Interviewer: How does the starting design, a 70-residue minibinder, sit on its target, the ribonuclease P protein component from Actinomyces?

Target: MLRSEDFSAAVRSGARSGSRRLVVHYCAGPNYGPDSRPEADAAGAVDALPQARVGIVVSKKQVARATHRNRIKRRVRALMRARLDTLEPGARVVVRGLAGADGATSEQLAADLDRLLARSRHLAHTGRRR

Starting design: NEEVEEMRFARLFMKENGHPEVARQYEEALDRIEEIAEENGGDIDAVDADEYEDIFDEVEDAFDEAIDEQ

Co-folded model of the target and the binder:
């Protein structure tokens, strides 16, 4: 007996997919949630489509040196900036840099991001569209 | 400043994902960073990153712990 409330509660903790280098958490925006879409009039600021928003987090527990954390963030930020146009309007994405990201190549990070974004977006939609 | 903007987003992310205590920690951190900027003429970019780096580190550790609890 799966109800939409049960499925939404399971997804409420976030759609998450990870590798040794990165974890991606994908939340669909309120304008794209099937059970939380506001009235278009209530969101009168939608004249300019809201862009997806991305946060990058690299904790000291994962990467101890500040210069290494900052380098990982800059590299991931650049890779995500190149992908913003492919994200759903209003999507909220957090990319977490893990210890494996330190020293990874840009090709490795990009391949991870593409795979993890696709998987986490899929998970967010199968849970929220119920 | 990109780091401050990312912190504002991380605060909203934590609030929306059921972690209001971590969102509150981000809000306090942003307030403290603003106080540091005010002590330096209102320009956070003129502030040595070492002066606020521990503030960033603390909230990012809290973020990781909250996400790992899921």

Designer: All structures and binding outcomes here are computed, not measured. The binder's helix 1 lays F9 and F13 across the target's strands, joined by F63 from helix 3. Around them, acidic binder residues pair with the target's arginines and lysines.

Interviewer: Binder F13 rests against target H25, C27 and V94, while E53 in helix 3 grazes target A66 and R69. How do you rate F13H/E53Y?

Designer: Most likely neutral for predicted binding, so the start remains the running best. H13 keeps only V94, while Y53 meets target A66 and hydrogen-bonds to N70. A loss and a gain may cancel.

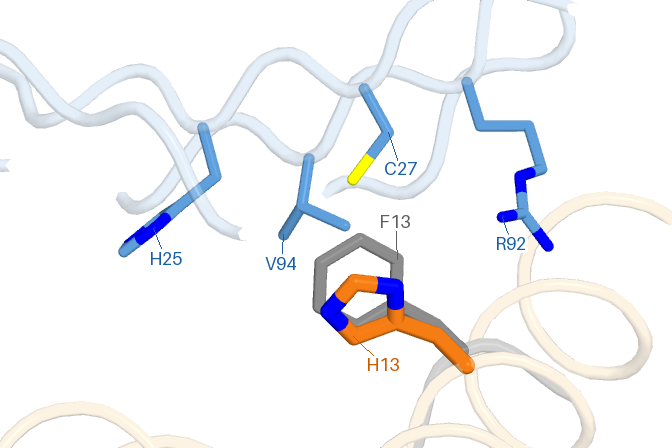
F13H beside target H25, C27, R92 and V94, with the old side chain gray, the new one orange and target residues blue. In every panel, a dashed line is a polar contact in that particular model; only those that persist from model to model count as bonds in the text.

Interviewer: Binder E6 in helix 1 forms a salt bridge with target R77; E60 in helix 3 forms one with target K73 and touches V57. Should I prioritize E6Y/E60F?

Designer: No, predicted binding falls. The design has no reliable placement, so its contacts are unknown. Removing two acids from a basic surface is a plausible cause.

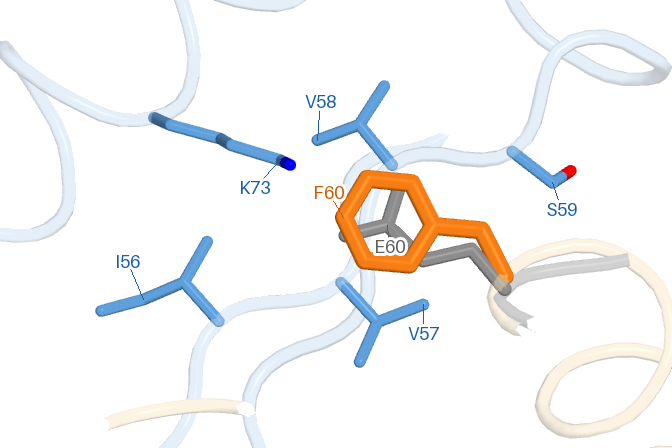
E60F laid onto the earlier pose, near target V57, V58 and K73.

Interviewer: Does F13Y/Q70D make a better binder? It alters the ring against target H25, C27 and V94, and the binder's terminal residue, which brushes target R16 and H25.

Designer: No, it is predicted to be about the same and isn't kept. Y13 retains only V94, and D70 skims R16. Position 13 seems to tolerate other aromatic rings.

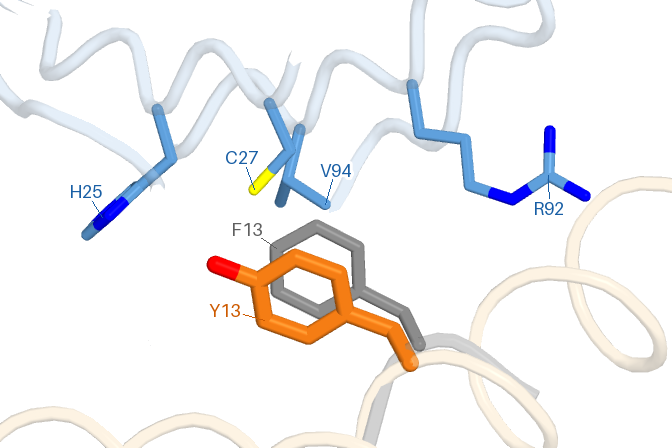
F13Y beside target H25, C27, R92 and V94.

Interviewer: In helix 3, binder D57 touches target K60 and pairs with R69, while binder E65 pairs with target K61. What is expected of D57W/E65L?

Designer: Likely impaired binding relative to the running best, with no dependable pose. Both replacements trade a complementary charge for a hydrophobic group, which may be the cost, though I can't divide the blame.

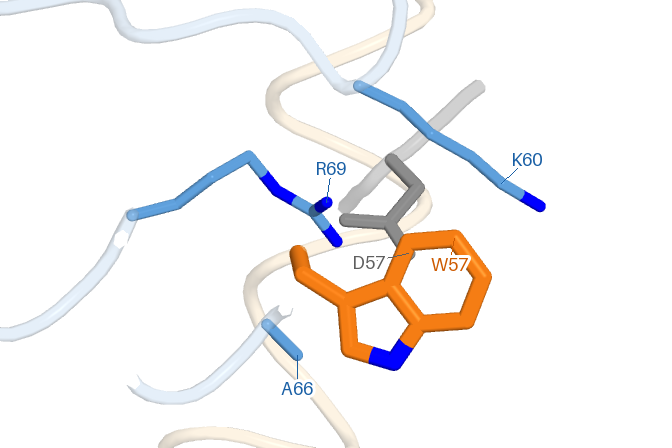
D57W near target K60, A66 and R69.

Interviewer: Rate E3R/F13M. Binder E3, in the opening loop, has no lasting contact, and F13 still lies on target H25, C27 and V94.

Designer: Most likely harmful to predicted binding, and the placement becomes uncertain. Arginine may be repelled by this basic target, or position 13 may need a ring.

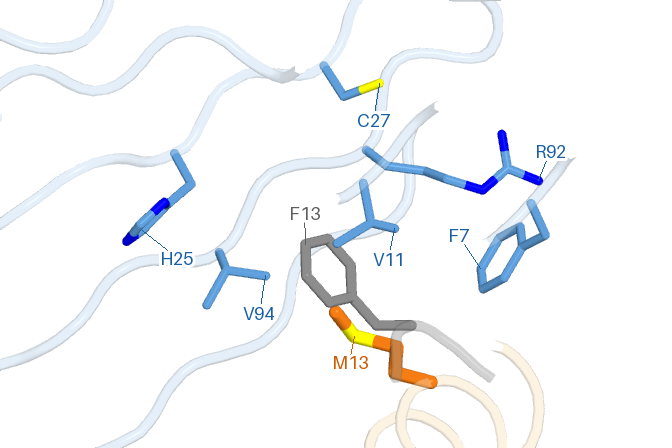
F13M with target residues including H25, C27, R92 and V94.

Interviewer: Binder F9 nestles against target R53, V54, G55, R92, V93 and V94. Is F9W worth prioritizing?

Designer: No, computed binding drops, and no trustworthy pose emerges. The larger indole probably doesn't fit where phenylalanine lies close against the strands.

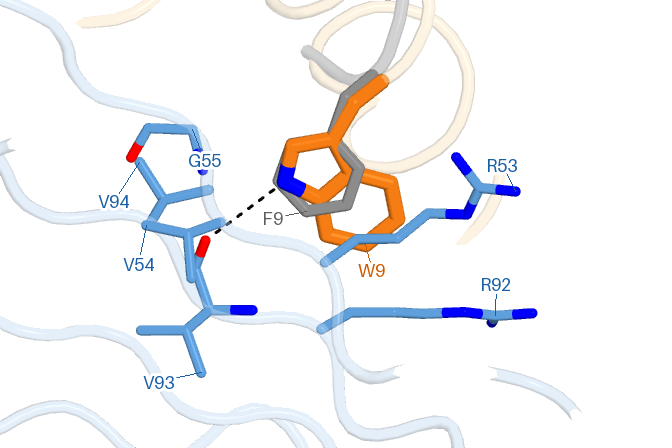
F9W among target R53 to G55 and R92 to V94.

Interviewer: Does E3S, at that unengaged loop position, improve the binder?

Designer: No, the prediction is much the same, so we stay with the start. Serine finds no stable partner either, suggesting that this glutamate contributes little.

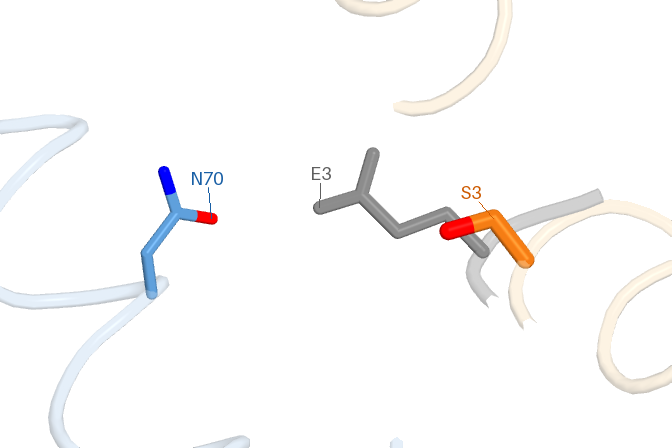
E3S with target N70.

Interviewer: Binder I67, in helix 3, makes a backbone hydrogen bond to target R16. Give me the expected outcome of I67L.

Designer: Likely improved, and it becomes the running best. L67 keeps that bond and also leans on target H25 and R96. Branching farther from the backbone may help leucine reach them.

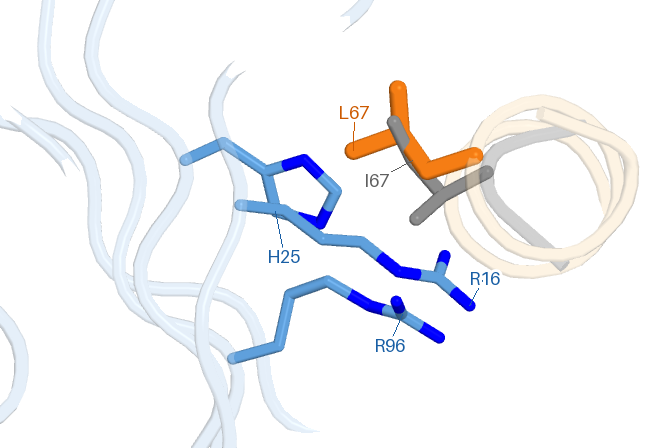
I67L beside target R16, H25 and R96.

Interviewer: How would you rate D64H/L67A? It shortens that leucine and replaces binder D64, which hydrogen-bonds to target S59 and pairs with R96.

Designer: Most likely harmful, by prediction. H64 hydrogen-bonds to target R96 and the backbone of V57 and S59, and binder F63 gains contact with R96. But the salt bridge goes and A67 loses H25, which may outweigh those gains.

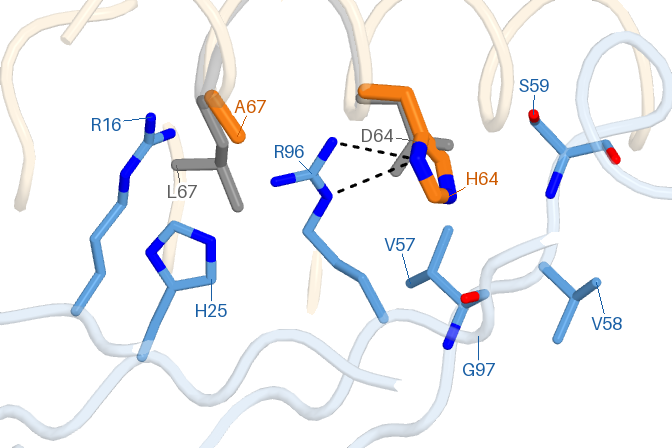
D64H/L67A near target R16, H25, V57, S59 and R96.

Interviewer: Binder E16 in helix 1 pairs with target R92, and binder F63 covers target V57 and V94. Should E16V/F63W be a priority?

Designer: No, predicted binding falls sharply, leaving no credible pose. The lost charge pair, crowding by tryptophan, or both could be responsible.

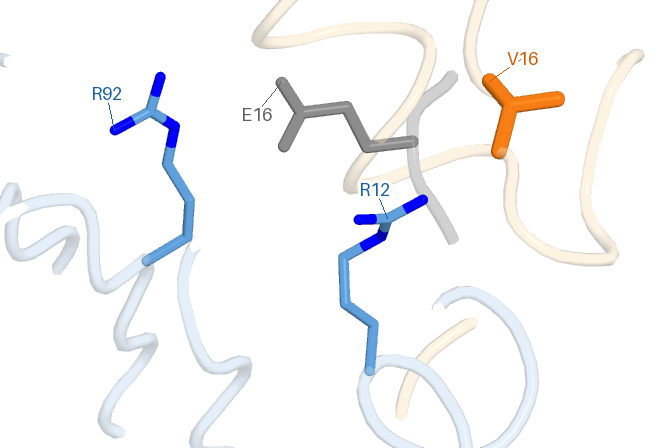
E16V laid onto the earlier pose, near target R12 and R92.

Interviewer: Binder E3 still lacks a partner, and E53 only grazes target A66 and R69. Is E3D/E53Q a better binder?

Designer: Yes, it is predicted to be, and both replacements carry forward. D3 forms a salt bridge with target R77, while Q53 settles against A66 and hydrogen-bonds to N70. Either could account for the gain.

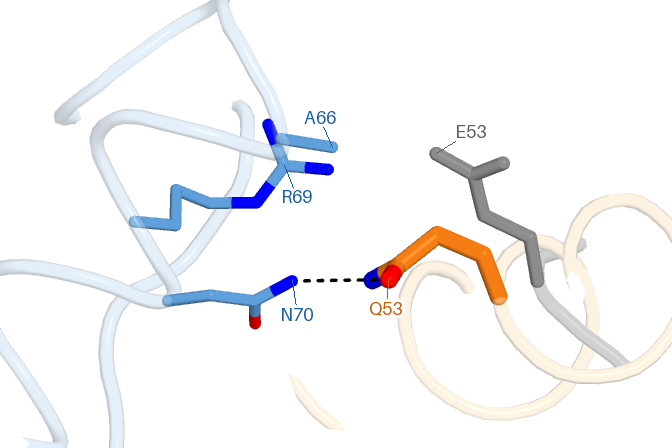
E53Q beside target A66, R69 and N70.

Interviewer: Binder L67 contacts target H25 and R96, and its neighbour D68 pairs with R96. What do you expect from L67N/D68L?

Designer: Likely weaker binding than the running best in the prediction. N67 still touches both residues, and binder F13 and F63 gain contact with H25 and R96 respectively. However, L68 holds nothing steadily, and binder D64 loses its backbone hydrogen bond to R96. A looser grip on that arginine may be the cause.

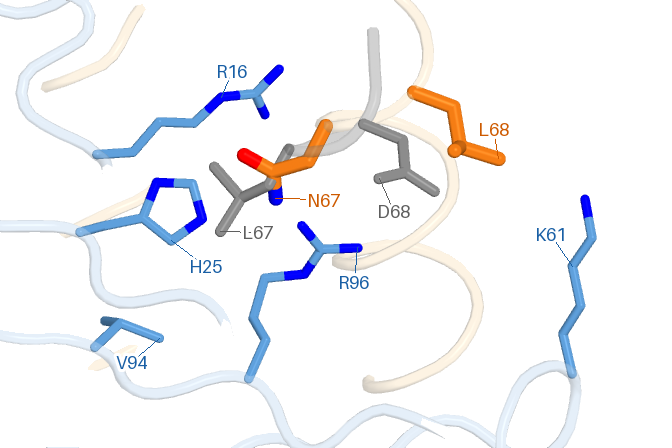
L67N/D68L near target R16, H25, K61, V94 and R96.

Interviewer: Rate F63M, at the helix 3 position lying over target V57 and V94.

Designer: Most likely beneficial, with a large predicted gain that makes it the running best. M63 touches the same valines, and binder E6 now also rests against target R77. The contacts hardly explain so large a change; perhaps a flexible side chain lets the helices seat better.

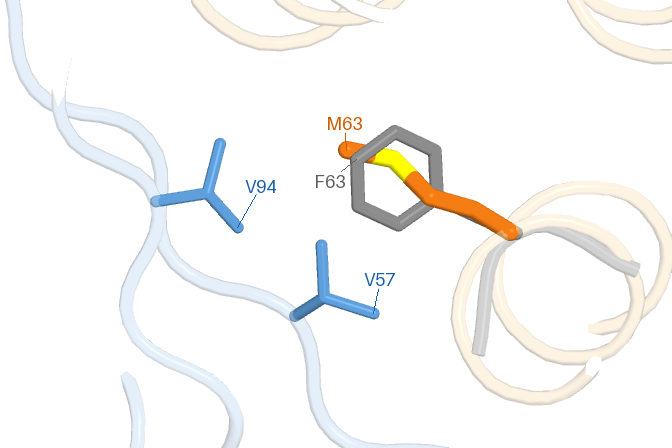
F63M against target V57 and V94.

Interviewer: With binder E6 both touching and pairing with target R77, should I prioritize E6D?

Designer: There's no particular reason to, as predicted binding is about unchanged, and E6 stays. D6 keeps the salt bridge without the packing, and binder Q53 loses contact with target A66. Charge may matter more than length here.

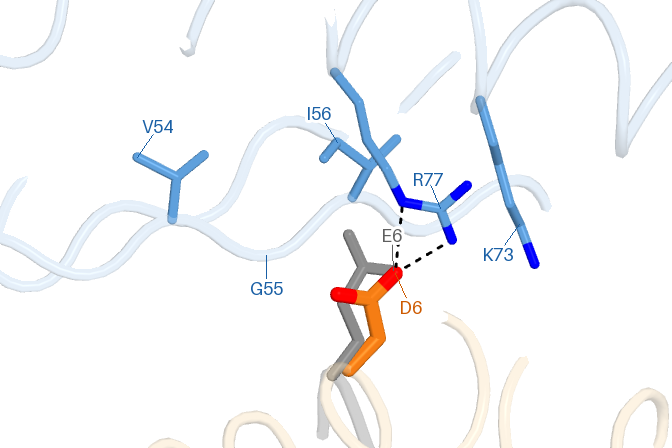
E6D near target G55, K73 and R77.

Interviewer: Binder E2, in the opening loop, pairs with target R81, while F56 in helix 3 has no persistent contact. Does E2P/F56L make a better binder?

Designer: Yes, according to the prediction, and both are kept. P2 gives up the salt bridge and L56 merely brushes target K73, so the contacts leave the gain unexplained.

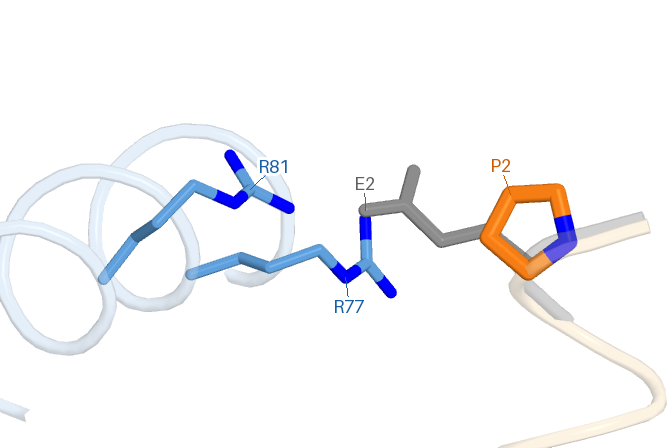
E2P near target R77 and R81.

Interviewer: Binder E60 touches target V57, hydrogen-bonds to the V58 backbone and pairs with K73. Binder L67 engages target R16, H25 and R96. What is the expected outcome of E60I/L67I?

Designer: Likely much impaired, with no reliable placement. Isoleucine cannot make glutamate's polar interactions, and L67I reverses an earlier gain, so both may contribute.

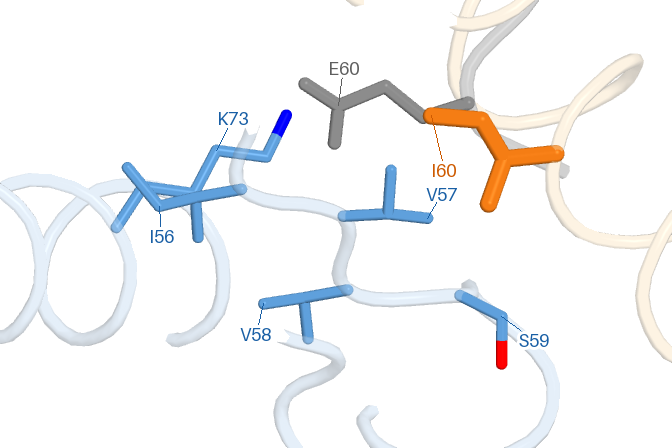
E60I laid onto the earlier pose, near target V57, V58 and K73.

Interviewer: Neither N1 at the binder's tip nor D54 in helix 3 holds onto the target. How does N1G/D54P rate?

Designer: Most likely beneficial to predicted binding, and it is the new running best. Neither new residue makes a lasting contact, and binder D3 loses its bridge to target R77, so the interface offers no explanation. An effect on the binder's own shape is possible.

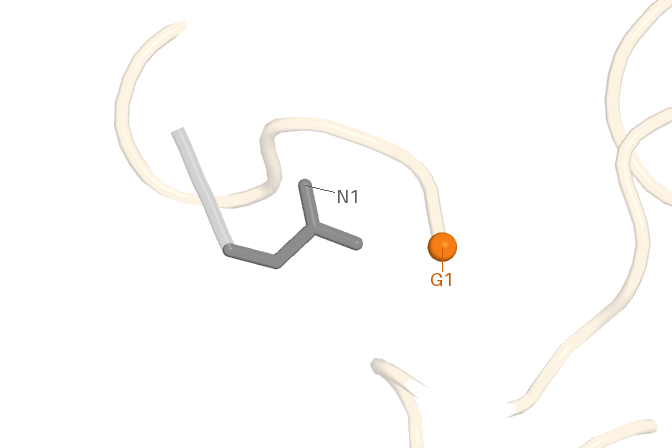
N1G, with the old binder laid onto the new pose and no target residue close enough to draw.

Interviewer: Binder L56, in helix 3, only skims target K73. Should I prioritize L56P?

Designer: No, computed binding falls steeply, and the pose is unresolved. Proline lacks the backbone hydrogen a helix needs, and at 56, deeper into the helix than 54, it probably disrupts the structure.

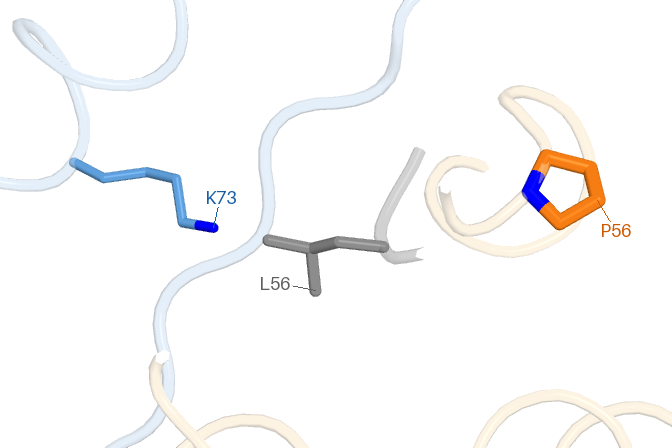
L56P laid onto the earlier pose, near target K73.

Interviewer: Which design is best overall?

Designer: The one carrying N1G/E2P/E3D/E53Q/D54P/F56L/F63M/I67L. It is predicted to bind far better than the start, with a confidently modelled interface.

Its sequence: GPDVEEMRFARLFMKENGHPEVARQYEEALDRIEEIAEENGGDIDAVDADEYQPILDEVEDAMDEALDEQ

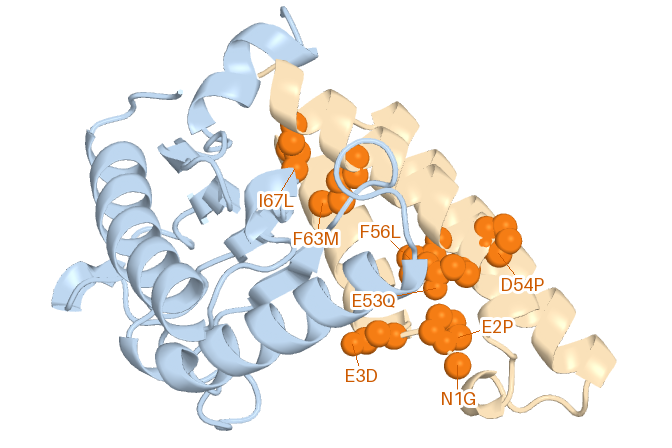
The whole final complex, with the target pale blue, the binder pale orange and side chains that differ from the start as orange spheres.

Interviewer: So what does this target want from a binder?

Designer: The predictions favor a hydrophobic centre of well-sized side chains on the target's strands: phenylalanine at binder position 9, an aromatic ring at 13, methionine at 63 over target V94, and leucine at 67 against target H25 and R96.

Around that, they favor acids: binder E6 or D6 facing target R77, E16 facing R92, D57 facing R69, E60 facing K73, and D64 and D68 facing R96. Binder Q53 adds a hydrogen bond to target N70. Most of this evidence comes from paired replacements, so individual contributions are uncertain.

They disfavor tryptophan at 9 and possibly 63, hydrophobic replacements for those acids, and proline at 56 within helix 3.